# Reading a nanobody interface on a MoaD/ThiS family protein

A phenylalanine sits in a surface loop of the target, a MoaD/ThiS family protein from a Spirochaetota bacterium. Nearby, one helix presents an arginine and a lysine, and another a tyrosine.

Target sequence: MFKKKEIEIKVKLYSGLHKDASIDRYNPDEGYILKIPKGSRVRYVVKQLGLPDIYSLAYFCNGQRIGIFTKLREGDELSCFRPSGGG

Starting nanobody: QVQLVESGGGLVQAGDSLRLSCAASGLNDNIRVMGWFRQAPGREREFVASINLRSDSTYGTDSVKGRFAISRDNAKNTMYLQMNSLKPEDTAVYYCAADSIYSTGDEDIYWGQGTQVTVSS

Backbone model:
Amino acid sequence: MFKKKEIEIKVKLYSGLHKDASIDRYNPDEGYILKIPKGSRVRYVVKQLGLPDIYSLAYFCNGQRIGIFTKLREGDELSCFRPSGGG
Amino acid sequence: QVQLVESGGGLVQAGDSLRLSCAASGLNDNIRVMGWFRQAPGREREFVASINLRSDSTYGTDSVKGRFAISRDNAKNTMYLQMNSLKPEDTAVYYCAADSIYSTGDEDIYWGQGTQVTVSS
């Protein structure tokens, strides 16, 4: 019988994004561990963290470029970057 | 409210092209991205491509890279998916989607009703 409806992911914030996030403490070496509903997409996470300009950020999962609608899975590492140079 | 209506689906042969349309109504400045998803029988709905409504930058998954192109016509509030070199594996119901800056859960994504694309070998 299972009742677990959440998954655990790690979020790494680059480009100074940790300063904008709704997080009390952020360790850049460990990232931020977050439990989210199973089936959640990038959009859910980045909105919960309160990141600015989420539709302009670059997102990667386990080294691969992904989009804001991409579904996350147990154990994924989501990396968020502010685009360089131009906004 | 936001309403999305897909059209342009149909039955085609492998190698053919097809263009899907998504007519959007009720859009406001809070809707920042639109996209296409598809769902084949017995499979989960999967993301295909998206377009940022401010910058027009696009993103598409590897399975359709080089074959499908997402675009839009701002004057008509219409998004398109140009599908080239269609394969039987592309057979699915295709859904238009939109996301607001204020919605958070997946249940808050705006969905169209879908349009069937069937690619015969």
């Amino acid at each position: 019988m299972f009742k677990k409806k959440e998954i655990e992911i790690k979020v790494k914030l680059y480009s100074g994004l940790h300063k904008d996030a709704s997080i009390d403490r952020y360790n850049p070496d460990e990232g931020y561990i977050l439990k989210i509903p199973k089936g959640s997409r990038v959009r859910y996470v980045v909105k919960q963290l309160g990141l600015p300009d989420i539709y302009s950020l670059a997102y990667f999962c386990n080294g691969q470029r992904i989009g804001i609608f991409t579904k996350l899975r147990e154990g994924d590492e989501l990396s968020c970057f502010r685009p360089s140079g131009g906004g | 409210q936001v309403q999305l209506v897909e059209s342009g689906g149909g039955l085609v042969q492998a190698g053919d092209s097809l263009r899907l349309s998504c007519a959007a109504s009720g859009l406001n400045d809070n809707i920042r991205v639109m996209g296409w998803f598809r769902q084949a029988p017995g499979r989960e709905r999967e993301f295909v491509a998206s377009i940022n409504l401010r910058s027009d930058s696009t993103y598409g998954t590897d399975s359709v890279k080089g074959r499908f192109a997402i675009s839009r016509d701002n004057a008509k509030n219409t998004m398109y998916l140009q599908m080239n070199s269609l394969k039987p594996e592309d057979t699915a119901v295709y859904y238009c989607a939109a996301d607001s800056i204020y919605s958070t859960g997946d249940e808050d994504i705006y969905w169209g009703q879908g349009t069937q694309v069937t690619v015969s070998s």

Every complex here is a computer model, and every outcome is a prediction rather than a measurement. Residues are numbered sequentially along each chain, without an antibody numbering scheme. Mutations are always in the binder, and each variant is made from the running best and compared with it.

## CDR3 and the basic helix

The binder's CDR3 loop lies against target R43 and K47. What does S103K do here?

Result: It scores about level with the starting design, which stays the running best. Serine hydrogen-bonds to target R43 and, through backbone, to K47. Lysine makes backbone hydrogen bonds with both, suggesting that the serine hydroxyl is dispensable.

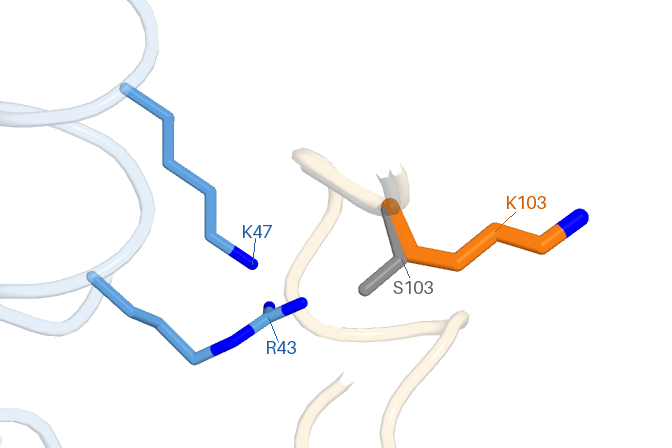
S103K beside target R43 and K47, with the old side chain gray, the new one orange and target residues blue. Here and below, any dashes link polar atoms that lie close in one sampled model; a bond that most other predictions lack is treated as absent in the text.

How does D99I, earlier in CDR3, fare?

Result: It scores far below the running best and yields no reliable pose. The aspartate forms salt bridges with target R43 and K47, hydrogen-bonds to Y55 and packs against F69. Isoleucine can make none of those polar bonds, which probably explains the loss.

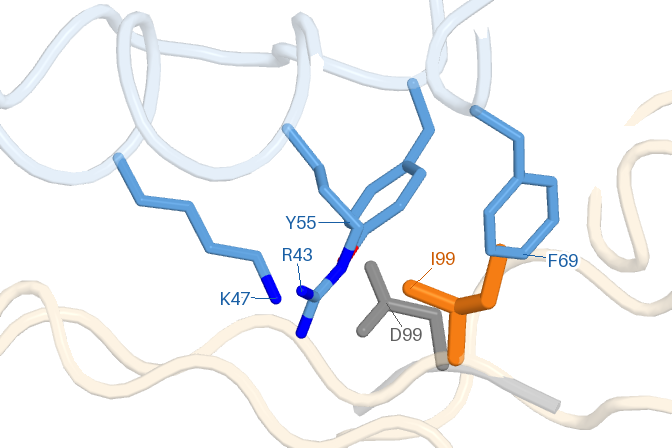
D99I overlaid on the earlier pose, with target R43, K47, Y55 and F69.

What if T104V replaces a CDR3 hydroxyl with a methyl group?

Result: The two designs score alike, so threonine stays. Valine keeps the backbone hydrogen bond to target R43 and leans on Y44 instead of K47. Elsewhere, binder Y59 loses its bond to the backbone of target R65.

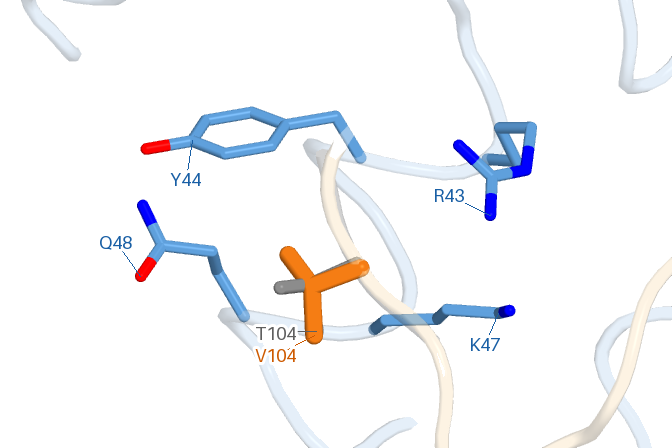
T104V with target R43, Y44, K47 and Q48.

What comes of I101P/T104G/G105P, all in CDR3?

Result: This variant scores above the running best and replaces it. Positions 104 and 105 keep their backbone bonds to target R43, and binder Y102 adds another, although position 101 lets go of target Y55. Binder V33 and D99 gain packing on target I68 and Y55, respectively. Two prolines and a glycine may favor a loop shape that fits the helix, but their contributions cannot be separated.

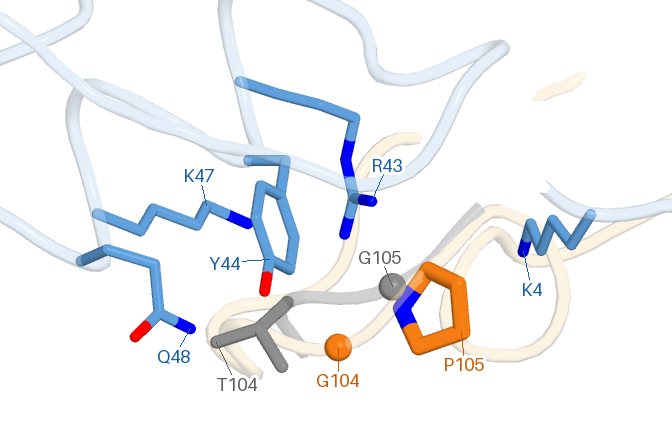
T104G and G105P with target K4, R43, Y44, K47 and Q48.

## Around the aromatic patch

How does V33W/Y59D/S103Y/D108E, spanning all three CDRs, compare?

Result: It scores below the running best, and the pose shifts. W33 still meets target Y55 and F69 but loses I68, while D59 gives up the tyrosine's packing along target R65, I66 and G67. Y103 packs on the basic helix and E108 pairs with target R43. Those gains apparently fail to offset the losses, which include framework contacts with target R41, F69 and K71.

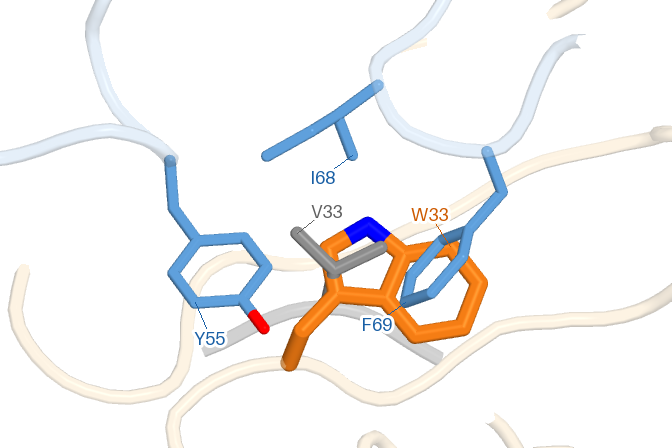
V33W with target Y55, I68 and F69.

And N28T/S57R/Y102T/S103K, also spread over the three CDRs?

Result: Scoring above the running best, it is carried forward. R57 newly packs against target R65 despite their like charges. T102 drops its backbone bonds to target R43 and K47, K103 makes one with K47, and position 28 stays out of contact. Binder P101 settles onto target Y55 and P105 onto Y44 and K47, while D106 loses its salt bridge to R41. The added packing may help, though no single mutation can be credited.

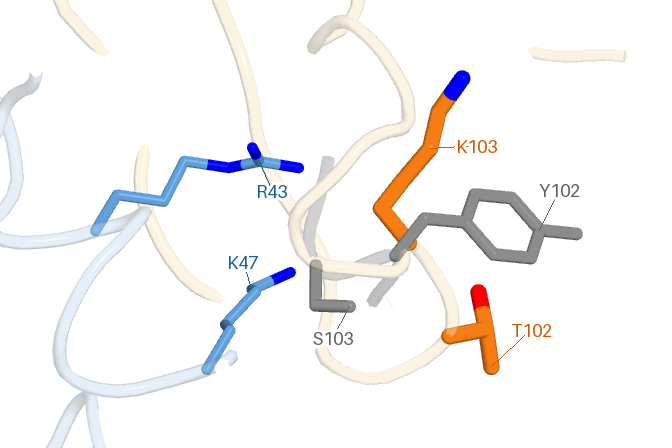
S103K and Y102T near target R43 and K47, with the old binder overlaid on the new pose.

What does V33K do in CDR1?

Result: The variant falls far below the running best, with no dependable pose. Valine nestles against target Y55, I68 and F69. A long, charged side chain is probably a poor match for this hydrophobic patch.

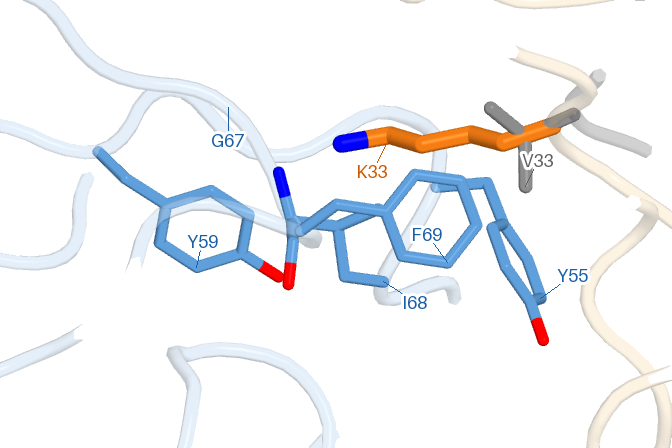
V33K overlaid on the earlier pose, with target Y55, Y59, G67, I68 and F69.

What about I109P, near the end of CDR3?

Result: It scores above the running best and takes its place. Proline packs against target R43 and F69 just as isoleucine does. Binder D99 gains contact with target I68, while G104 loses its backbone bond to R43. With contacts so similar, the benefit may come from proline restricting the loop's backbone.

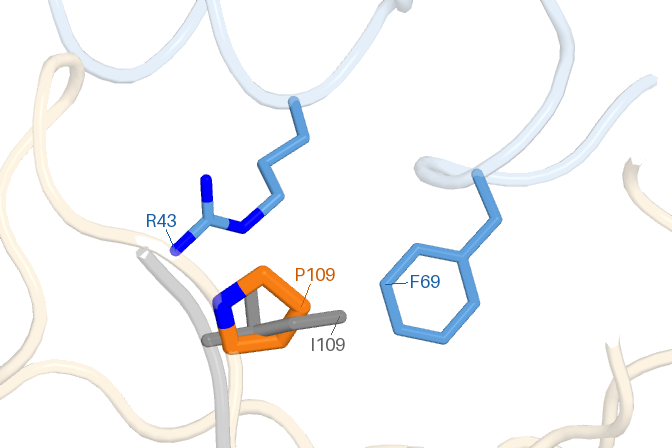
I109P with target R43 and F69.

## Where the aromatic and basic residues meet

How does R32T/D99Q/P105M, in CDR1 and CDR3, fare?

Result: It scores far below the running best, and the model cannot place it with confidence. The mutations remove R32, which rests on target Y55, and P105, which rests on Y44, K47 and Q48. Glutamine at 99 can hydrogen-bond but cannot form salt bridges. Any of these could contribute.

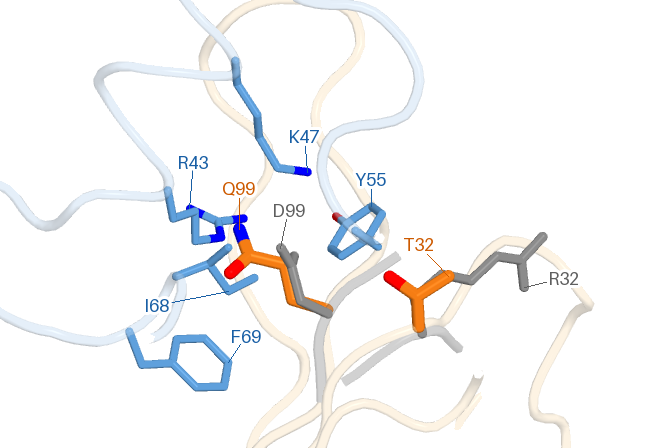
D99Q and R32T overlaid on the earlier pose, with target R43, K47, Y55, I68 and F69.

What happens with G35I/D99E/P105D/P109V?

Result: This too lands far below the running best, without a trustworthy pose. Glutamate keeps the charge at 99 but is longer, isoleucine adds bulk where G35 grazes target F69, and two packing prolines disappear. An acid at 99 is not enough in this combination, though glutamate itself may not be at fault.

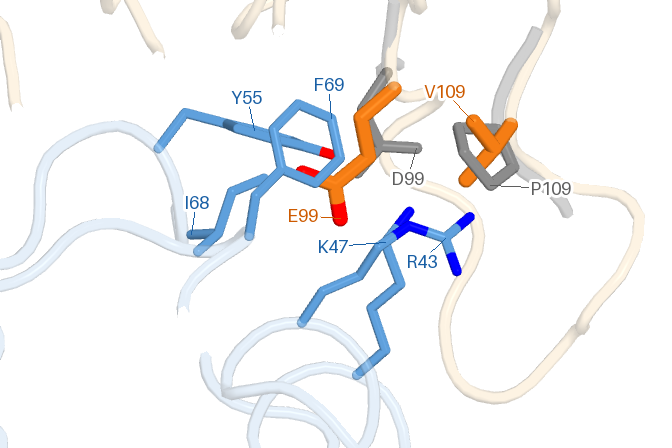
D99E and P109V overlaid on the earlier pose, with target R43, K47, Y55, I68 and F69.

How does V33Y/R54E/D99W/E107Q compare?

Result: The score is far below the running best, and no convincing pose emerges. Large rings replace V33 and D99, both of which sit against target Y55, I68 and F69, so crowding and lost salt bridges are plausible causes. The other mutations alter R54, which only brushes target S56, and E107, which makes a backbone bond with R43.

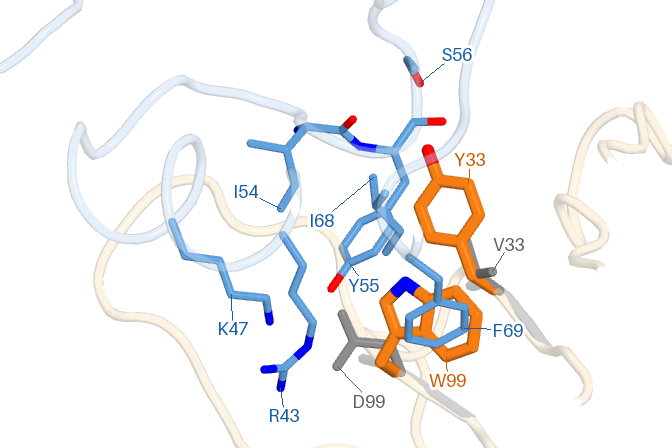
D99W and V33Y overlaid on the earlier pose, with target R43, K47, I54, Y55, S56, I68 and F69.

What of Y59L/P105L/D108Q/P109V, in CDR2 and CDR3?

Result: It scores far below the running best and has no reliable placement. Leucine replaces the ring lying along target R65, I66 and G67, while D108 has little contact to lose. The prolines packing on the basic helix and F69 give way to other hydrophobic residues, hinting that shape matters as well as hydrophobicity.

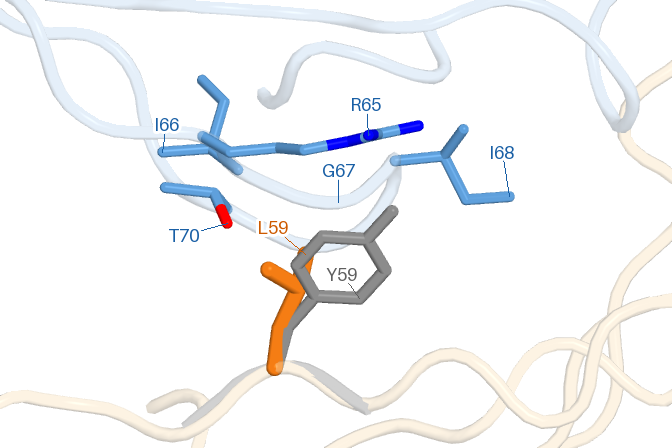
Y59L overlaid on the earlier pose, with target R65, I66, G67, I68 and T70.

## Along the CDR3 backbone

What follows from A97V/S100I/G104P/D106Y?

Result: The variant scores far below the running best, in a shifted pose. V97 still touches target F69 and Y106 gains packing on K47. However, I100 loses the serine's backbone bonds to K47 and Y55, and P104 has no steady contact. Binder V33 and D99 also leave target I68, and S50 leaves F69. A distorted CDR3 could account for this.

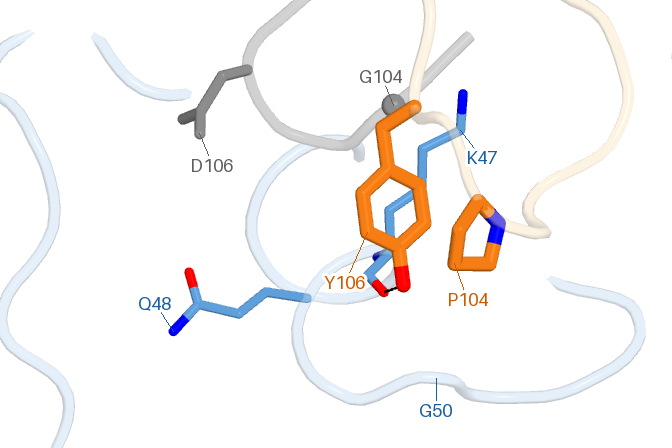
D106Y and G104P near target K47, Q48 and G50, with the old binder overlaid on the new pose.

What does S100Q do alone?

Result: Far below the running best is where it scores, with no confident placement. Serine's hydrogen bonds to target K47 and Y55 involve backbone, so glutamine might in principle keep them. The outcome suggests that this spot has little room for a larger side chain.

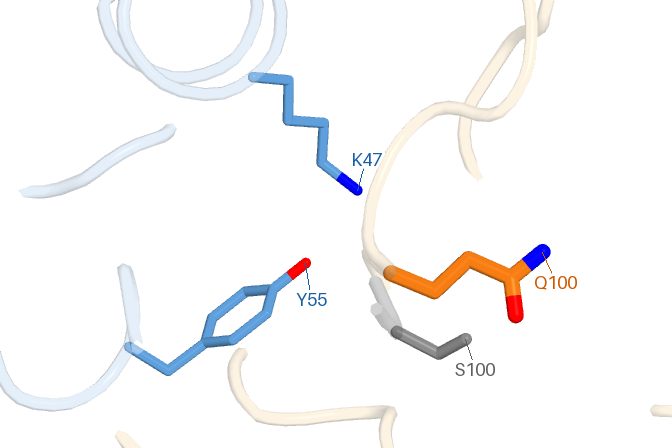
S100Q overlaid on the earlier pose, with target K47 and Y55.

How does D99R/S100R/G104A/D106S fare?

Result: It scores far below the running best and lacks a dependable pose. Two long, positive side chains replace small residues facing target R43 and K47, making repulsion and crowding likely. G104 and D106 touch the target only lightly, and their share of the effect is unknown.

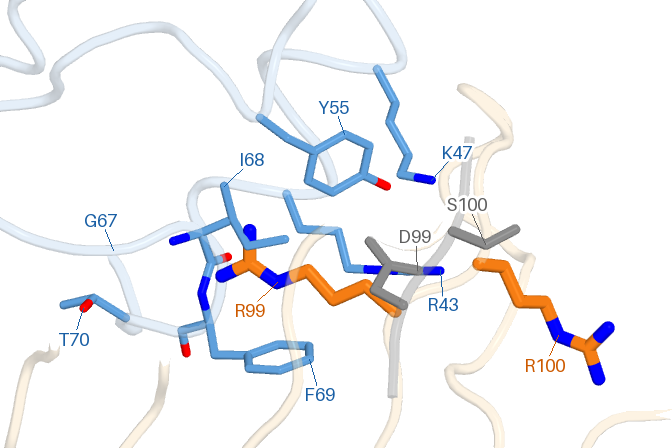
D99R and S100R overlaid on the earlier pose, with target R43, K47, Y55, G67, I68, F69 and T70.

What if K103R swaps one CDR3 positive charge for another?

Result: It scores about even with the running best and is not kept. Arginine retains the backbone bond to target K47 but brings its charge close to R43, and binder D99 loses contact with target I68. Position 103 again appears tolerant.

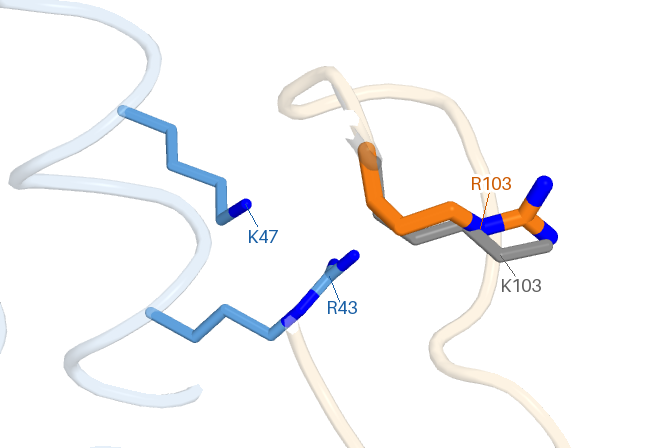
K103R with target R43 and K47.

## What this target wants

The overall best design carries N28T/S57R/I101P/Y102T/S103K/T104G/G105P/I109P. It scores far above the start, and its interface is predicted with confidence.

Final nanobody: QVQLVESGGGLVQAGDSLRLSCAASGLTDNIRVMGWFRQAPGREREFVASINLRSDRTYGTDSVKGRFAISRDNAKNTMYLQMNSLKPEDTAVYYCAADSPTKGPDEDPYWGQGTQVTVSS

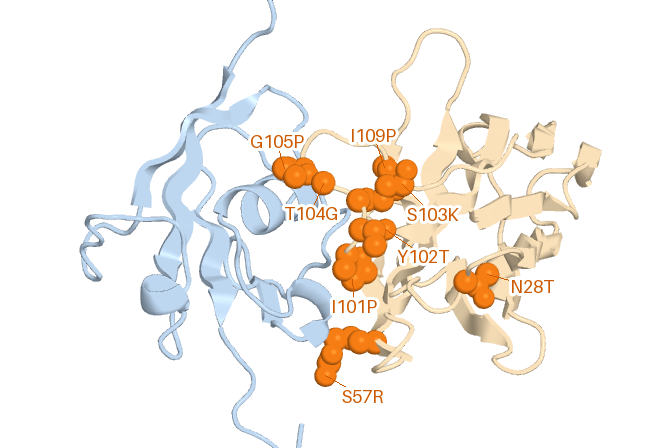
The final complex, with the target pale blue, the binder pale orange and side chains that differ from the start as orange spheres.

The predictions favor aspartate at binder position 99, bridging target R43 and K47 and hydrogen-bonding to Y55, with a small serine beside it at 100. They favor compact valine at 33 against target Y55, I68 and F69, with binder F37, F47, S50 and A97 also surrounding F69. Proline at 109 helps on its own. Prolines at 101 and 105, glycine at 104 and tyrosine at 59 belong to the favored design, but are tested only in combinations. Position 103 accepts serine, lysine or arginine.

The models argue against removing the acid at 99, enlarging residue 100 or putting a charge at 33. Large rings at 33 and replacements of the CDR3 prolines also look risky, though that evidence comes only from variants with several mutations.